Q: A phenylalanine on a helix of the target has several binder side chains gathered against it. Which proteins are these?

A: The target is a fimbrillin family protein from Bacteroides, possibly a single domain of it, and the binder is a 64-residue minibinder. All structures and binding effects here are inferred by computation, not observed.

Q: Then here are the sequences.

Target: MKKVLLAIAAVATITSCSQNEEFENLGQKEEINFTPVVGKATRVTPLVTDAFETFTIYGYNVGTTDFNGTGNLSTAIFGPETYSKSAATWTGNTFYWPANVAEKLCFFAYSPASIKEYQATTGYPSFKYEVKAVESQEDLVVASNLNKARGTDVSLAFNHALIQLNFSAGLTTGFTYAITNISISGVNNSGTFTYSNSIGDWTAQDGTASYAYAGDFNGTITDNVLKLSTGSNALMLMPQTVPAGAEISITYTATANSTNQVTFNGTKKVAIGGVEWKKGSNICYKLILPTGAEAITYSTVVNPWGEEDSQDKTTQP

Starting binder, the first working design: DEEEELREAAEEADNYPYAVRLRGESEEEAEAKAREFARRNGQPDARYRIFRNGDTYIAIVFLR

Predicted structure:
Amino acid sequence: MKKVLLAIAAVATITSCSQNEEFENLGQKEEINFTPVVGKATRVTPLVTDAFETFTIYGYNVGTTDFNGTGNLSTAIFGPETYSKSAATWTGNTFYWPANVAEKLCFFAYSPASIKEYQATTGYPSFKYEVKAVESQEDLVVASNLNKARGTDVSLAFNHALIQLNFSAGLTTGFTYAITNISISGVNNSGTFTYSNSIGDWTAQDGTASYAYAGDFNGTITDNVLKLSTGSNALMLMPQTVPAGAEISITYTATANSTNQVTFNGTKKVAIGGVEWKKGSNICYKLILPTGAEAITYSTVVNPWGEEDSQDKTTQP
Amino acid sequence: DEEEELREAAEEADNYPYAVRLRGESEEEAEAKAREFARRNGQPDARYRIFRNGDTYIAIVFLR
């Protein structure tokens, strides 16, 4: 009695989620295949995708009529369920489409696995998130796929739910600068994220925190602009309308090269309130550092997540 | 006989609207996962089958 394992060759082997060819089907039930990716595939996908190693997902049977955000999602048929990536393979529990092929599923996913107070009792799901201390900050990403029928792959296009925030400094020619601290204060540190039919958004923010920009302030000076290391030192902060009391603080020494005289040594602050930080943005604050008693000023450059170019780009709706 | 146990689990699953496949490194771990999954999903008395699959164990939980 020889079992021909070549029946495995009839199994779809190109799925990227933790599929086992030997167990793709369970009798009449068809396996749910997830295809997780992070952000837009067109720009920095290889680097961001390689860093993306876990996600958590809920699945809901919404019956035969599309869910549009009204009413209850009822009880999840699974979730929270966590999938982990190792060696380009996603692993986790295997779920199957409902026996009734007319029934549709809605999926809501996030990473990292730990968020607070996930709920789906009315309308779209929501959860709470608190931005962690600088050394432990996380890249919060979210995905959903609504009203999916049996026989389809479930794409999970994860979008960044926070902002990246980093700094550069505008310097005066003929001076040597030493920066020892940059911090941001008076900003919201927590919020409620609510899913929608298109990604979702923050429906509330609260709390107040301060964050020190981590690092040794090494960087490249080009045309009197000091770029700080953005990849290792970027803050990942709550999207918000920046509160009126929010400030950037910078501590530095300016020394005139011609005389070796210290012309400034101390801390300067600038108010930054009243602007909107939109999710998925990479925001660079360029601080213009005077050599004396003058106040600092700033400008901003806003790019899509993971991009460094100084272009005006609209975040995706 | 891993193939026979999978076949029997598949036949039983056809009588249920949902199923899940869980994996453990031991029979005890797979059973613990099956019981916990059933409890979390509000079906603490859900039936399950546990059988060896290679170096690990599979639990199939049958759900309504």

The first candidate is Val20Glu+Arg21Gln, in the binder's first strand. Val20 rests on target Phe95. Arg21 lies against the target's Phe23, that helical phenylalanine, and Thr94, hydrogen-bonds to both, and forms a salt bridge with target Glu31. Could these edits cost the binder some grip?

A: Yes, the predicted grip loosens greatly, and no reliable placement emerges. A charge beside an aromatic ring and a lost salt bridge could each hurt, but their effects can't be separated.

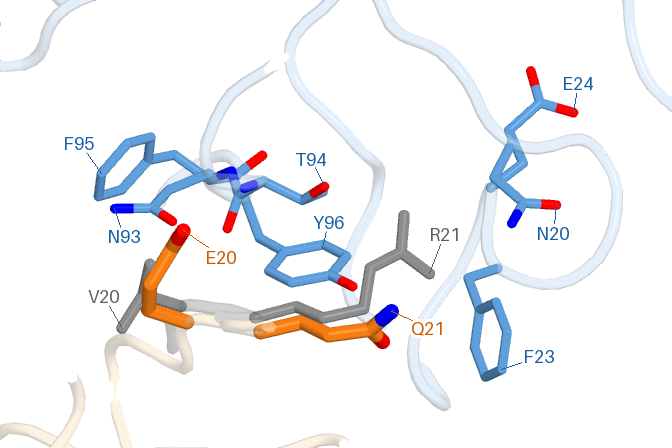
Val20Glu+Arg21Gln laid onto the earlier pose near target Phe23, Thr94 and Phe95, with old side chains gray, new ones orange and target residues blue. Each close-up shows one of several predicted models, with close polar atoms joined by dashes; the text follows the consensus of the predictions, so the two can differ.

Q: I need a binder at least as good as the working design. Does Arg21Tyr alone, putting a ring against target Phe23 and Thr94, clear that bar?

A: No, it is predicted to fall far short, with no dependable binding position. Tyrosine probably can't reproduce arginine's flexible reach and positive charge.

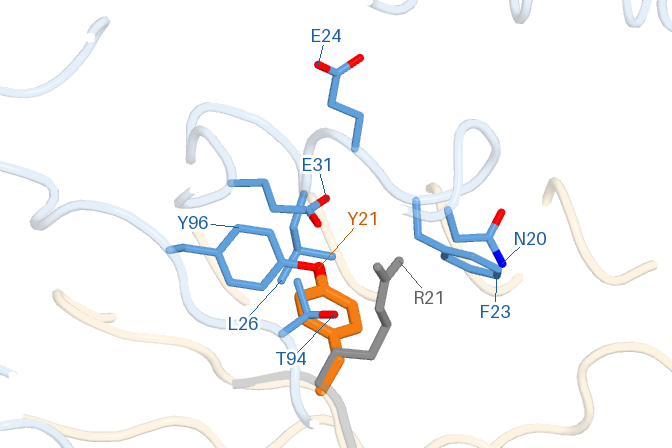
Arg21Tyr laid onto the earlier pose near target Phe23, Glu31 and Thr94.

Q: Arg21Lys+Asn53Arg keeps the charge facing target Glu31 and changes a second-strand residue with no lasting target contact. Is it an improvement?

A: No, it's a predicted step backward. Lys21 stays against target Thr94 but loses Phe23 and Glu31, and binder Leu6 also leaves Phe23. Arg53 gains a salt bridge with target Glu24. Charge alone may not replace arginine's flat, hydrogen-bonding tip, though either edit could contribute.

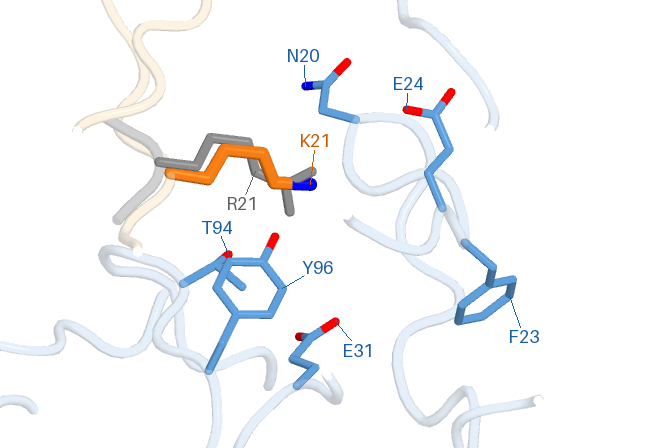
Arg21Lys near target Phe23, Glu31 and Thr94.

Q: Asp14, in the binder's first helix, touches target Gln28 and hydrogen-bonds to its backbone. Phe37, in the second helix, meets target Phe78 and Phe95. Could Asp14Glu+Phe37Ala weaken the hold?

A: Yes, the modelled hold is much weaker. The binder lands elsewhere, with Glu14 against target Asn257 and Ser258 and Ala37 grazing target Asn218. Losing the aromatic cluster is a plausible cause, but the edits come together.

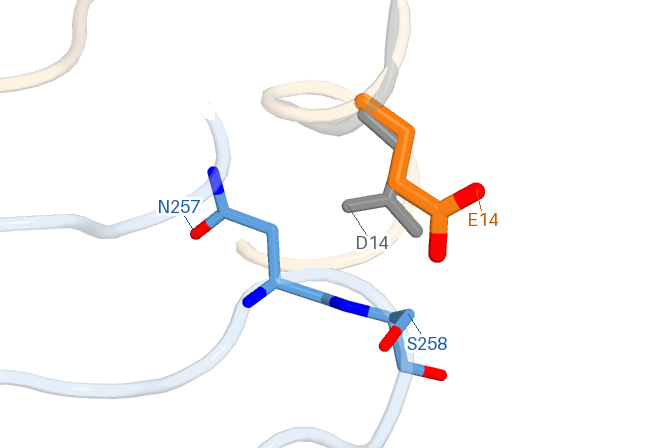
Asp14Glu near target Asn257 and Ser258, with the old binder laid onto the new pose.

Q: The backbone of binder loop residue Tyr16 hydrogen-bonds to target Lys29. Tyr18, in the first strand, hydrogen-bonds to target Asn61 and lies against Ile77 and Pro98. Does Tyr16Phe+Tyr18Val at least match the working design?

A: No, it falls far short in the prediction, which can't place it with confidence. Valine lacks the length and hydroxyl that presumably serve target Asn61, though Phe16 may matter too.

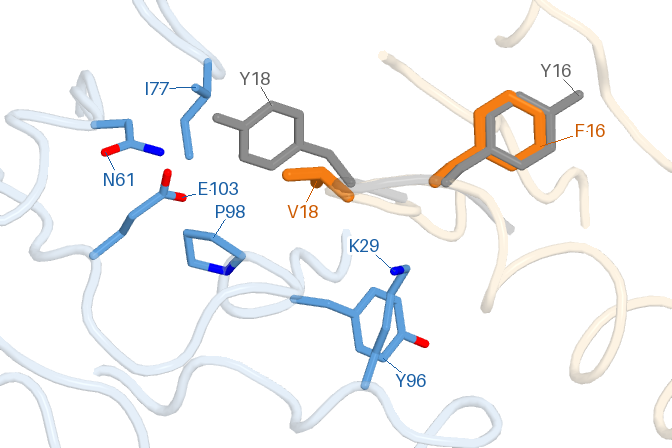
Tyr16Phe+Tyr18Val laid onto the earlier pose near target Lys29, Asn61 and Ile77.

Q: Leu22, in the binder's first strand, touches target Asn93, while Asn53 has no stable partner. Does Leu22His+Asn53Phe improve binding?

A: No, it's a large predicted step backward, with no trustworthy arrangement. Histidine may be too polar for leucine's place, but neither edit is isolated.

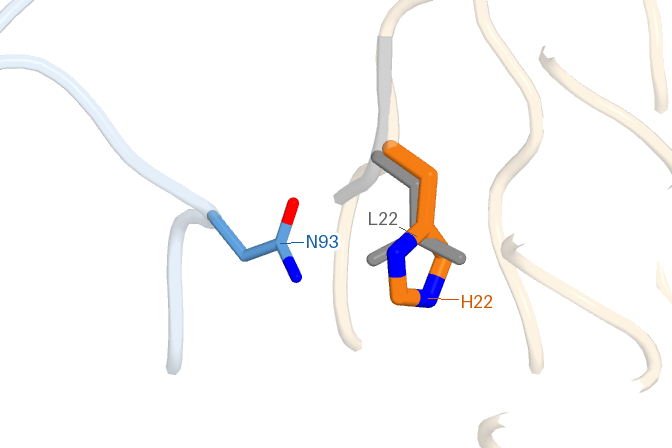
Leu22His laid onto the earlier pose beside target Asn93.

Q: Ala19Trp+Leu22His pairs that edit beside target Asn93 with another in the same strand, where Ala19 touches target Lys29. Could it cost some grip?

A: Yes, the computed grip drops sharply, and the binder's position is uncertain. Tryptophan may crowd a space suited to alanine, or the histidine may be responsible.

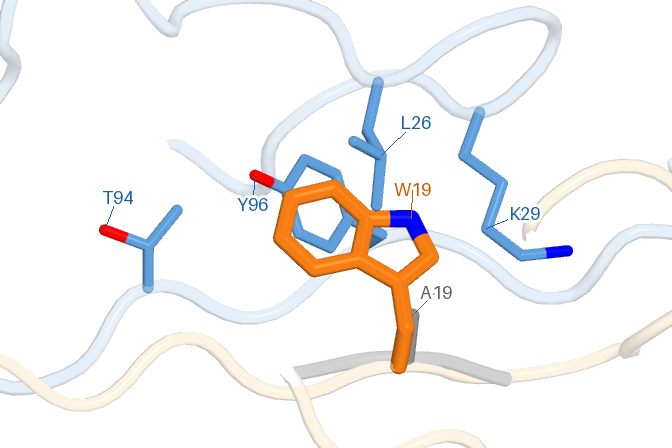
Ala19Trp laid onto the earlier pose near target Leu26, Lys29 and Tyr96.

Q: Phe37Leu keeps a hydrophobic side chain facing target Phe78 and Phe95. Does it meet the working design's standard?

A: No, it is predicted to miss by a wide margin, with no convincing complex. As this edit stands alone, it suggests that the ring's size and flat face matter, whether for meeting the target's rings or supporting the binder's fold.

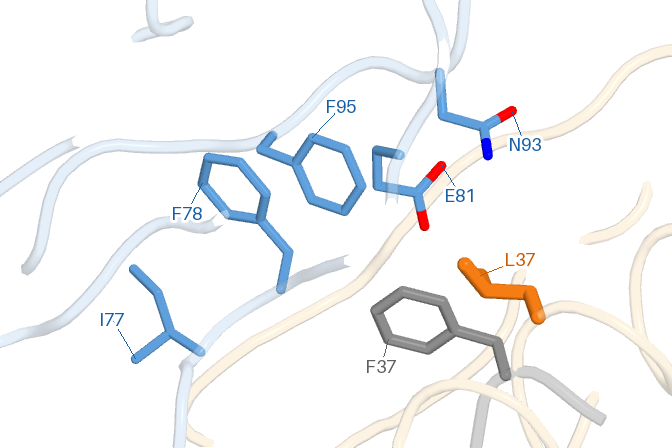
Phe37Leu near target Phe78 and Phe95.

Q: Is Arg21Ser, a small side chain replacing the one that reaches target Phe23, Glu31 and Thr94, an improvement?

A: No, the prediction is a step backward. Ser21 keeps the backbone hydrogen bond with target Thr94 and bonds to Tyr96, but loses Phe23 and Glu31. The binder shifts, taking its Leu6 off target Phe23 and its Ala10 off target Leu26. Arginine seems to help hold the target's helix against the binder.

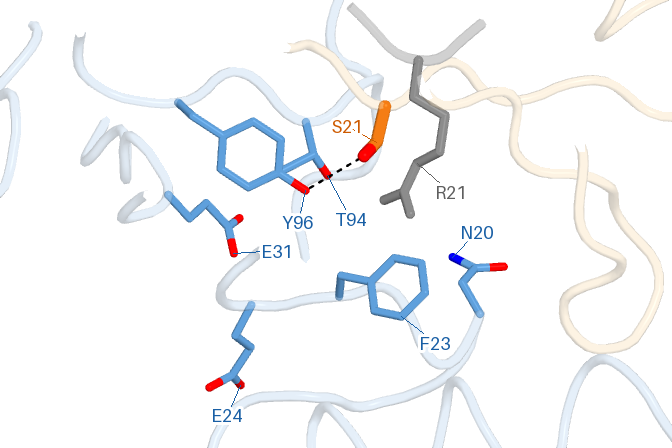
Arg21Ser near target Phe23, Glu31, Thr94 and Tyr96.

Q: In the binder's first helix, Asp14 bonds to the backbone of target Gln28, and Asn15 has no regular contact. Could Asp14Asn+Asn15Ser loosen the grip?

A: No, the predicted grip tightens, and this becomes the working design. Asn14 keeps the same contacts, Ser15 stays clear of the target, and binder Leu6 gains contact with target Glu22. Removing a negative charge may help near an acidic stretch of the target, but the contacts explain little and neither edit can take sole credit.

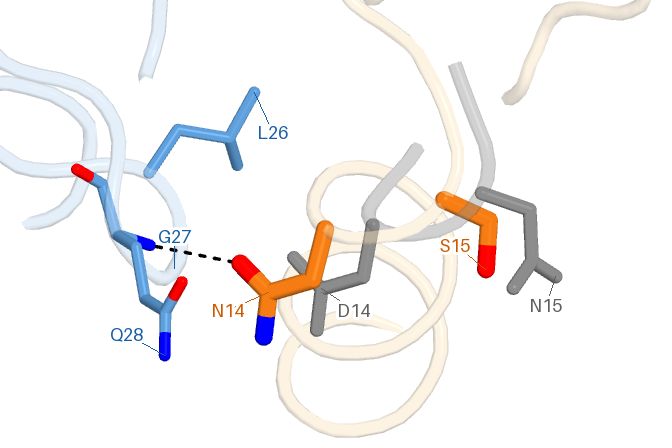
Asp14Asn+Asn15Ser near target Leu26, Gly27 and Gln28.

Q: Binder Leu6 now lies against target Glu22 and Phe23, and binder Tyr18 meets target Asn61 and Ile77. Does Leu6Met+Tyr18Met do at least as well as this working design?

A: No, it is expected to do far worse, and its placement is unresolved. Methionine can't supply tyrosine's hydrogen bond, and may also fit less snugly than leucine.

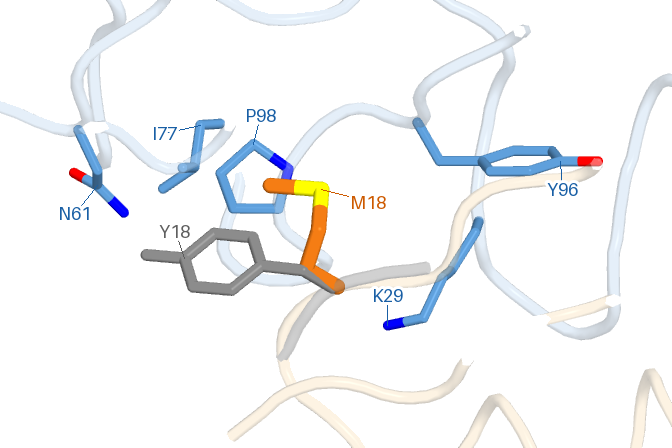
Tyr18Met laid onto the earlier pose near target Asn61 and Ile77.

Q: Tyr18Leu+Arg21Tyr changes the residue facing target Asn61 and Ile77, along with the arginine, which now reaches target Tyr96 as well as Phe23, Glu31 and Thr94. Is it an improvement?

A: No, it's a large computed step backward, without a credible binding position. Arg21Tyr alone has a similar effect on the starting design, so this says little about Leu18.

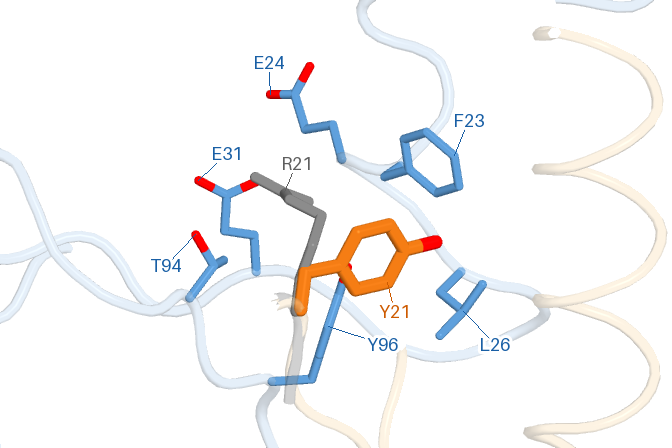
Arg21Tyr laid onto the earlier pose near target Phe23, Glu31 and Tyr96.

Q: Could Tyr18Glu+Val20Ala cost some grip, with the tyrosine on target Asn61 and Ile77 and the valine on target Phe95?

A: Yes, the predicted grip loosens. The binder takes a different pose, with Glu18 hydrogen-bonding to target Tyr96 and Ala20 still touching Phe95. Losing the tyrosine's contacts may free the strand to move, though the smaller residue at 20 could contribute.

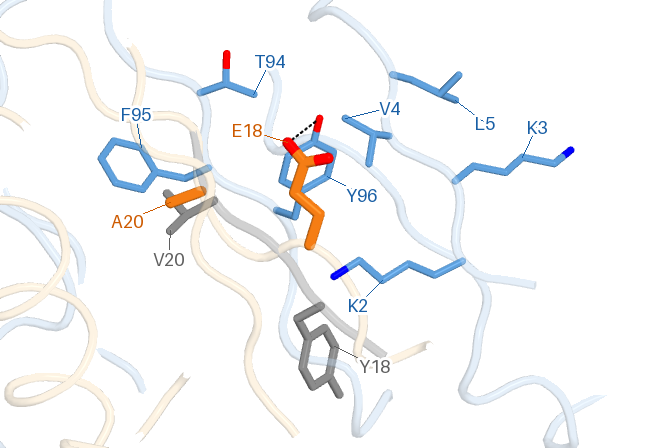
Tyr18Glu+Val20Ala near target Thr94, Phe95 and Tyr96, with the old binder laid onto the new pose.

Q: Ala13, in the binder's first helix, touches target Leu26, and its backbone hydrogen-bonds to target Lys29. Does Ala13Met clear the bar of the working design?

A: No, it is predicted to fall short. Met13 keeps those contacts and also presses against target Lys29 and Tyr96, while binder Asn14 reaches target Gly27. But the binder shifts, its Leu6 leaving target Glu22 and its Ala19 leaving Lys29. The extra bulk probably displaces useful packing nearby.

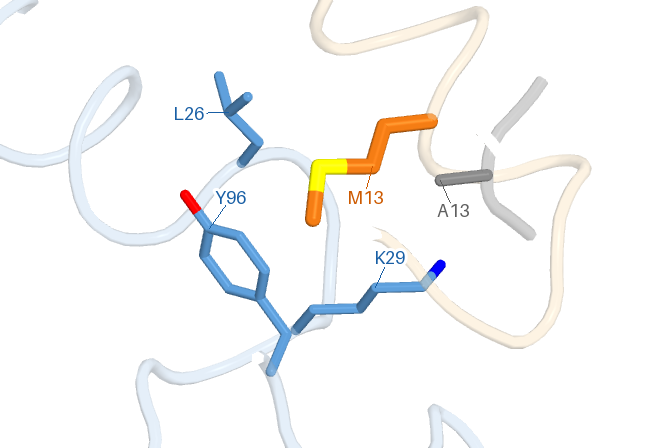
Ala13Met near target Leu26, Lys29 and Tyr96.

Q: Binder Tyr16 meets target Lys29 only through its backbone. Is Tyr16Ile an improvement?

A: No, it's a large step backward in the prediction, with no well-defined complex. The contacts don't explain this. Perhaps tyrosine helps shape the binder's loop.

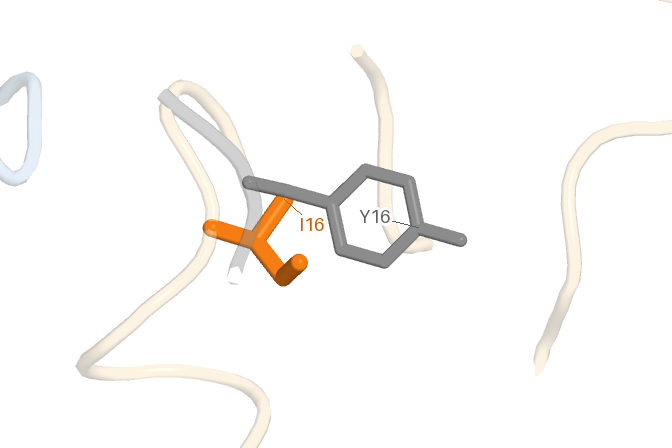
Tyr16Ile, with no target residue close enough to be drawn.

Q: Ile60, in the binder's third strand, sits against target Phe23 and Leu26. Could Ile60Val weaken the hold?

A: Yes, the modelled hold weakens greatly. Val60 loses Phe23 and only brushes Leu26. As the binder shifts, its Ala13 and Pro17 gain contacts with target Lys29 and Ala99, but its Leu6 leaves target Glu22, its Ala19 leaves target Tyr96, and Arg21 loses its salt bridge. The missing methyl group likely leaves a gap in tight hydrophobic packing.

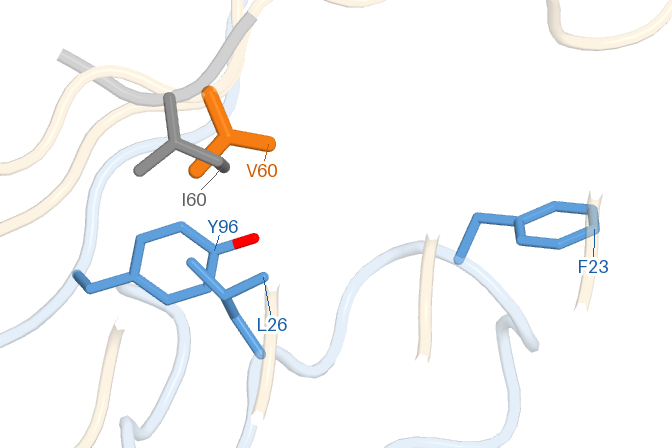
Ile60Val near target Phe23, Leu26 and Tyr96.

Q: Glu3, early in the binder's first helix, makes no consistent target contact. Does Glu3Ile at least equal the working design?

A: Yes, it is predicted to surpass it, and is carried forward. Ile3 nestles against Thr15 and Gln19 on the target's helix. Binder Leu6 gains target Gln19, binder Arg7 forms a salt bridge with target Glu22, and binder Asn14 reaches target Gly27, although binder Arg40 loses its salt bridge with target Glu81. A nonpolar side chain probably lets the helices pack together over a greater length.

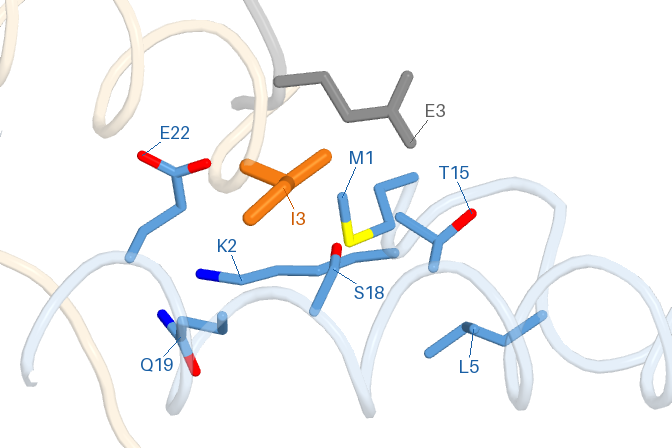
Glu3Ile near target Thr15, Gln19 and Glu22.

Q: Which design comes out best overall?

A: The one carrying Glu3Ile+Asp14Asn+Asn15Ser. It is predicted to bind far better than the start, with a confidently modelled interface.

Final binder: DEIEELREAAEEANSYPYAVRLRGESEEEAEAKAREFARRNGQPDARYRIFRNGDTYIAIVFLR

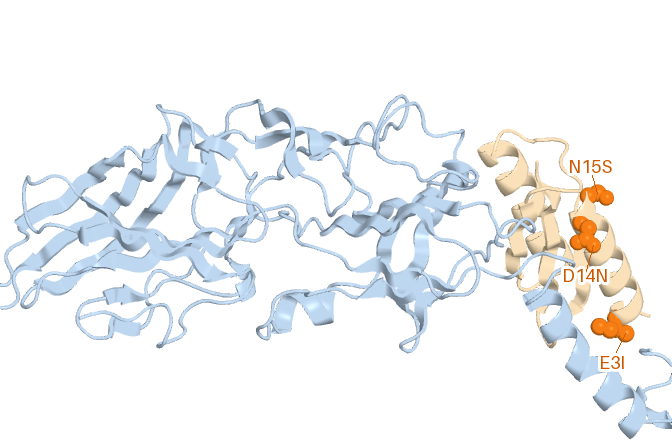
The final complex, target pale blue and binder pale orange, with side chains that differ from the start as orange spheres.

Q: What does this target want from a binder?

A: The predictions favor close hydrophobic packing around target Phe23 and Leu26, supplied by binder Leu6, Ala10, Ile58 and especially Ile60, and extended along the target's helix by Ile3. They favor arginine at binder position 21, linking target Phe23, Glu31, Thr94 and Tyr96, and phenylalanine at 37, against target Phe95. Binder position 13 does better small, and 16 does better with tyrosine than isoleucine.

Binder Asn14 and Ser15 are favored as a pair. Keeping Tyr18 for its hydrogen bond to target Asn61, and the nonpolar Ala19, Val20 and Leu22, also looks prudent, though none is changed alone.

The predictions argue against replacing Arg21, trimming Phe37 or Ile60, and adding bulk at 13, where new contacts come at the expense of existing ones.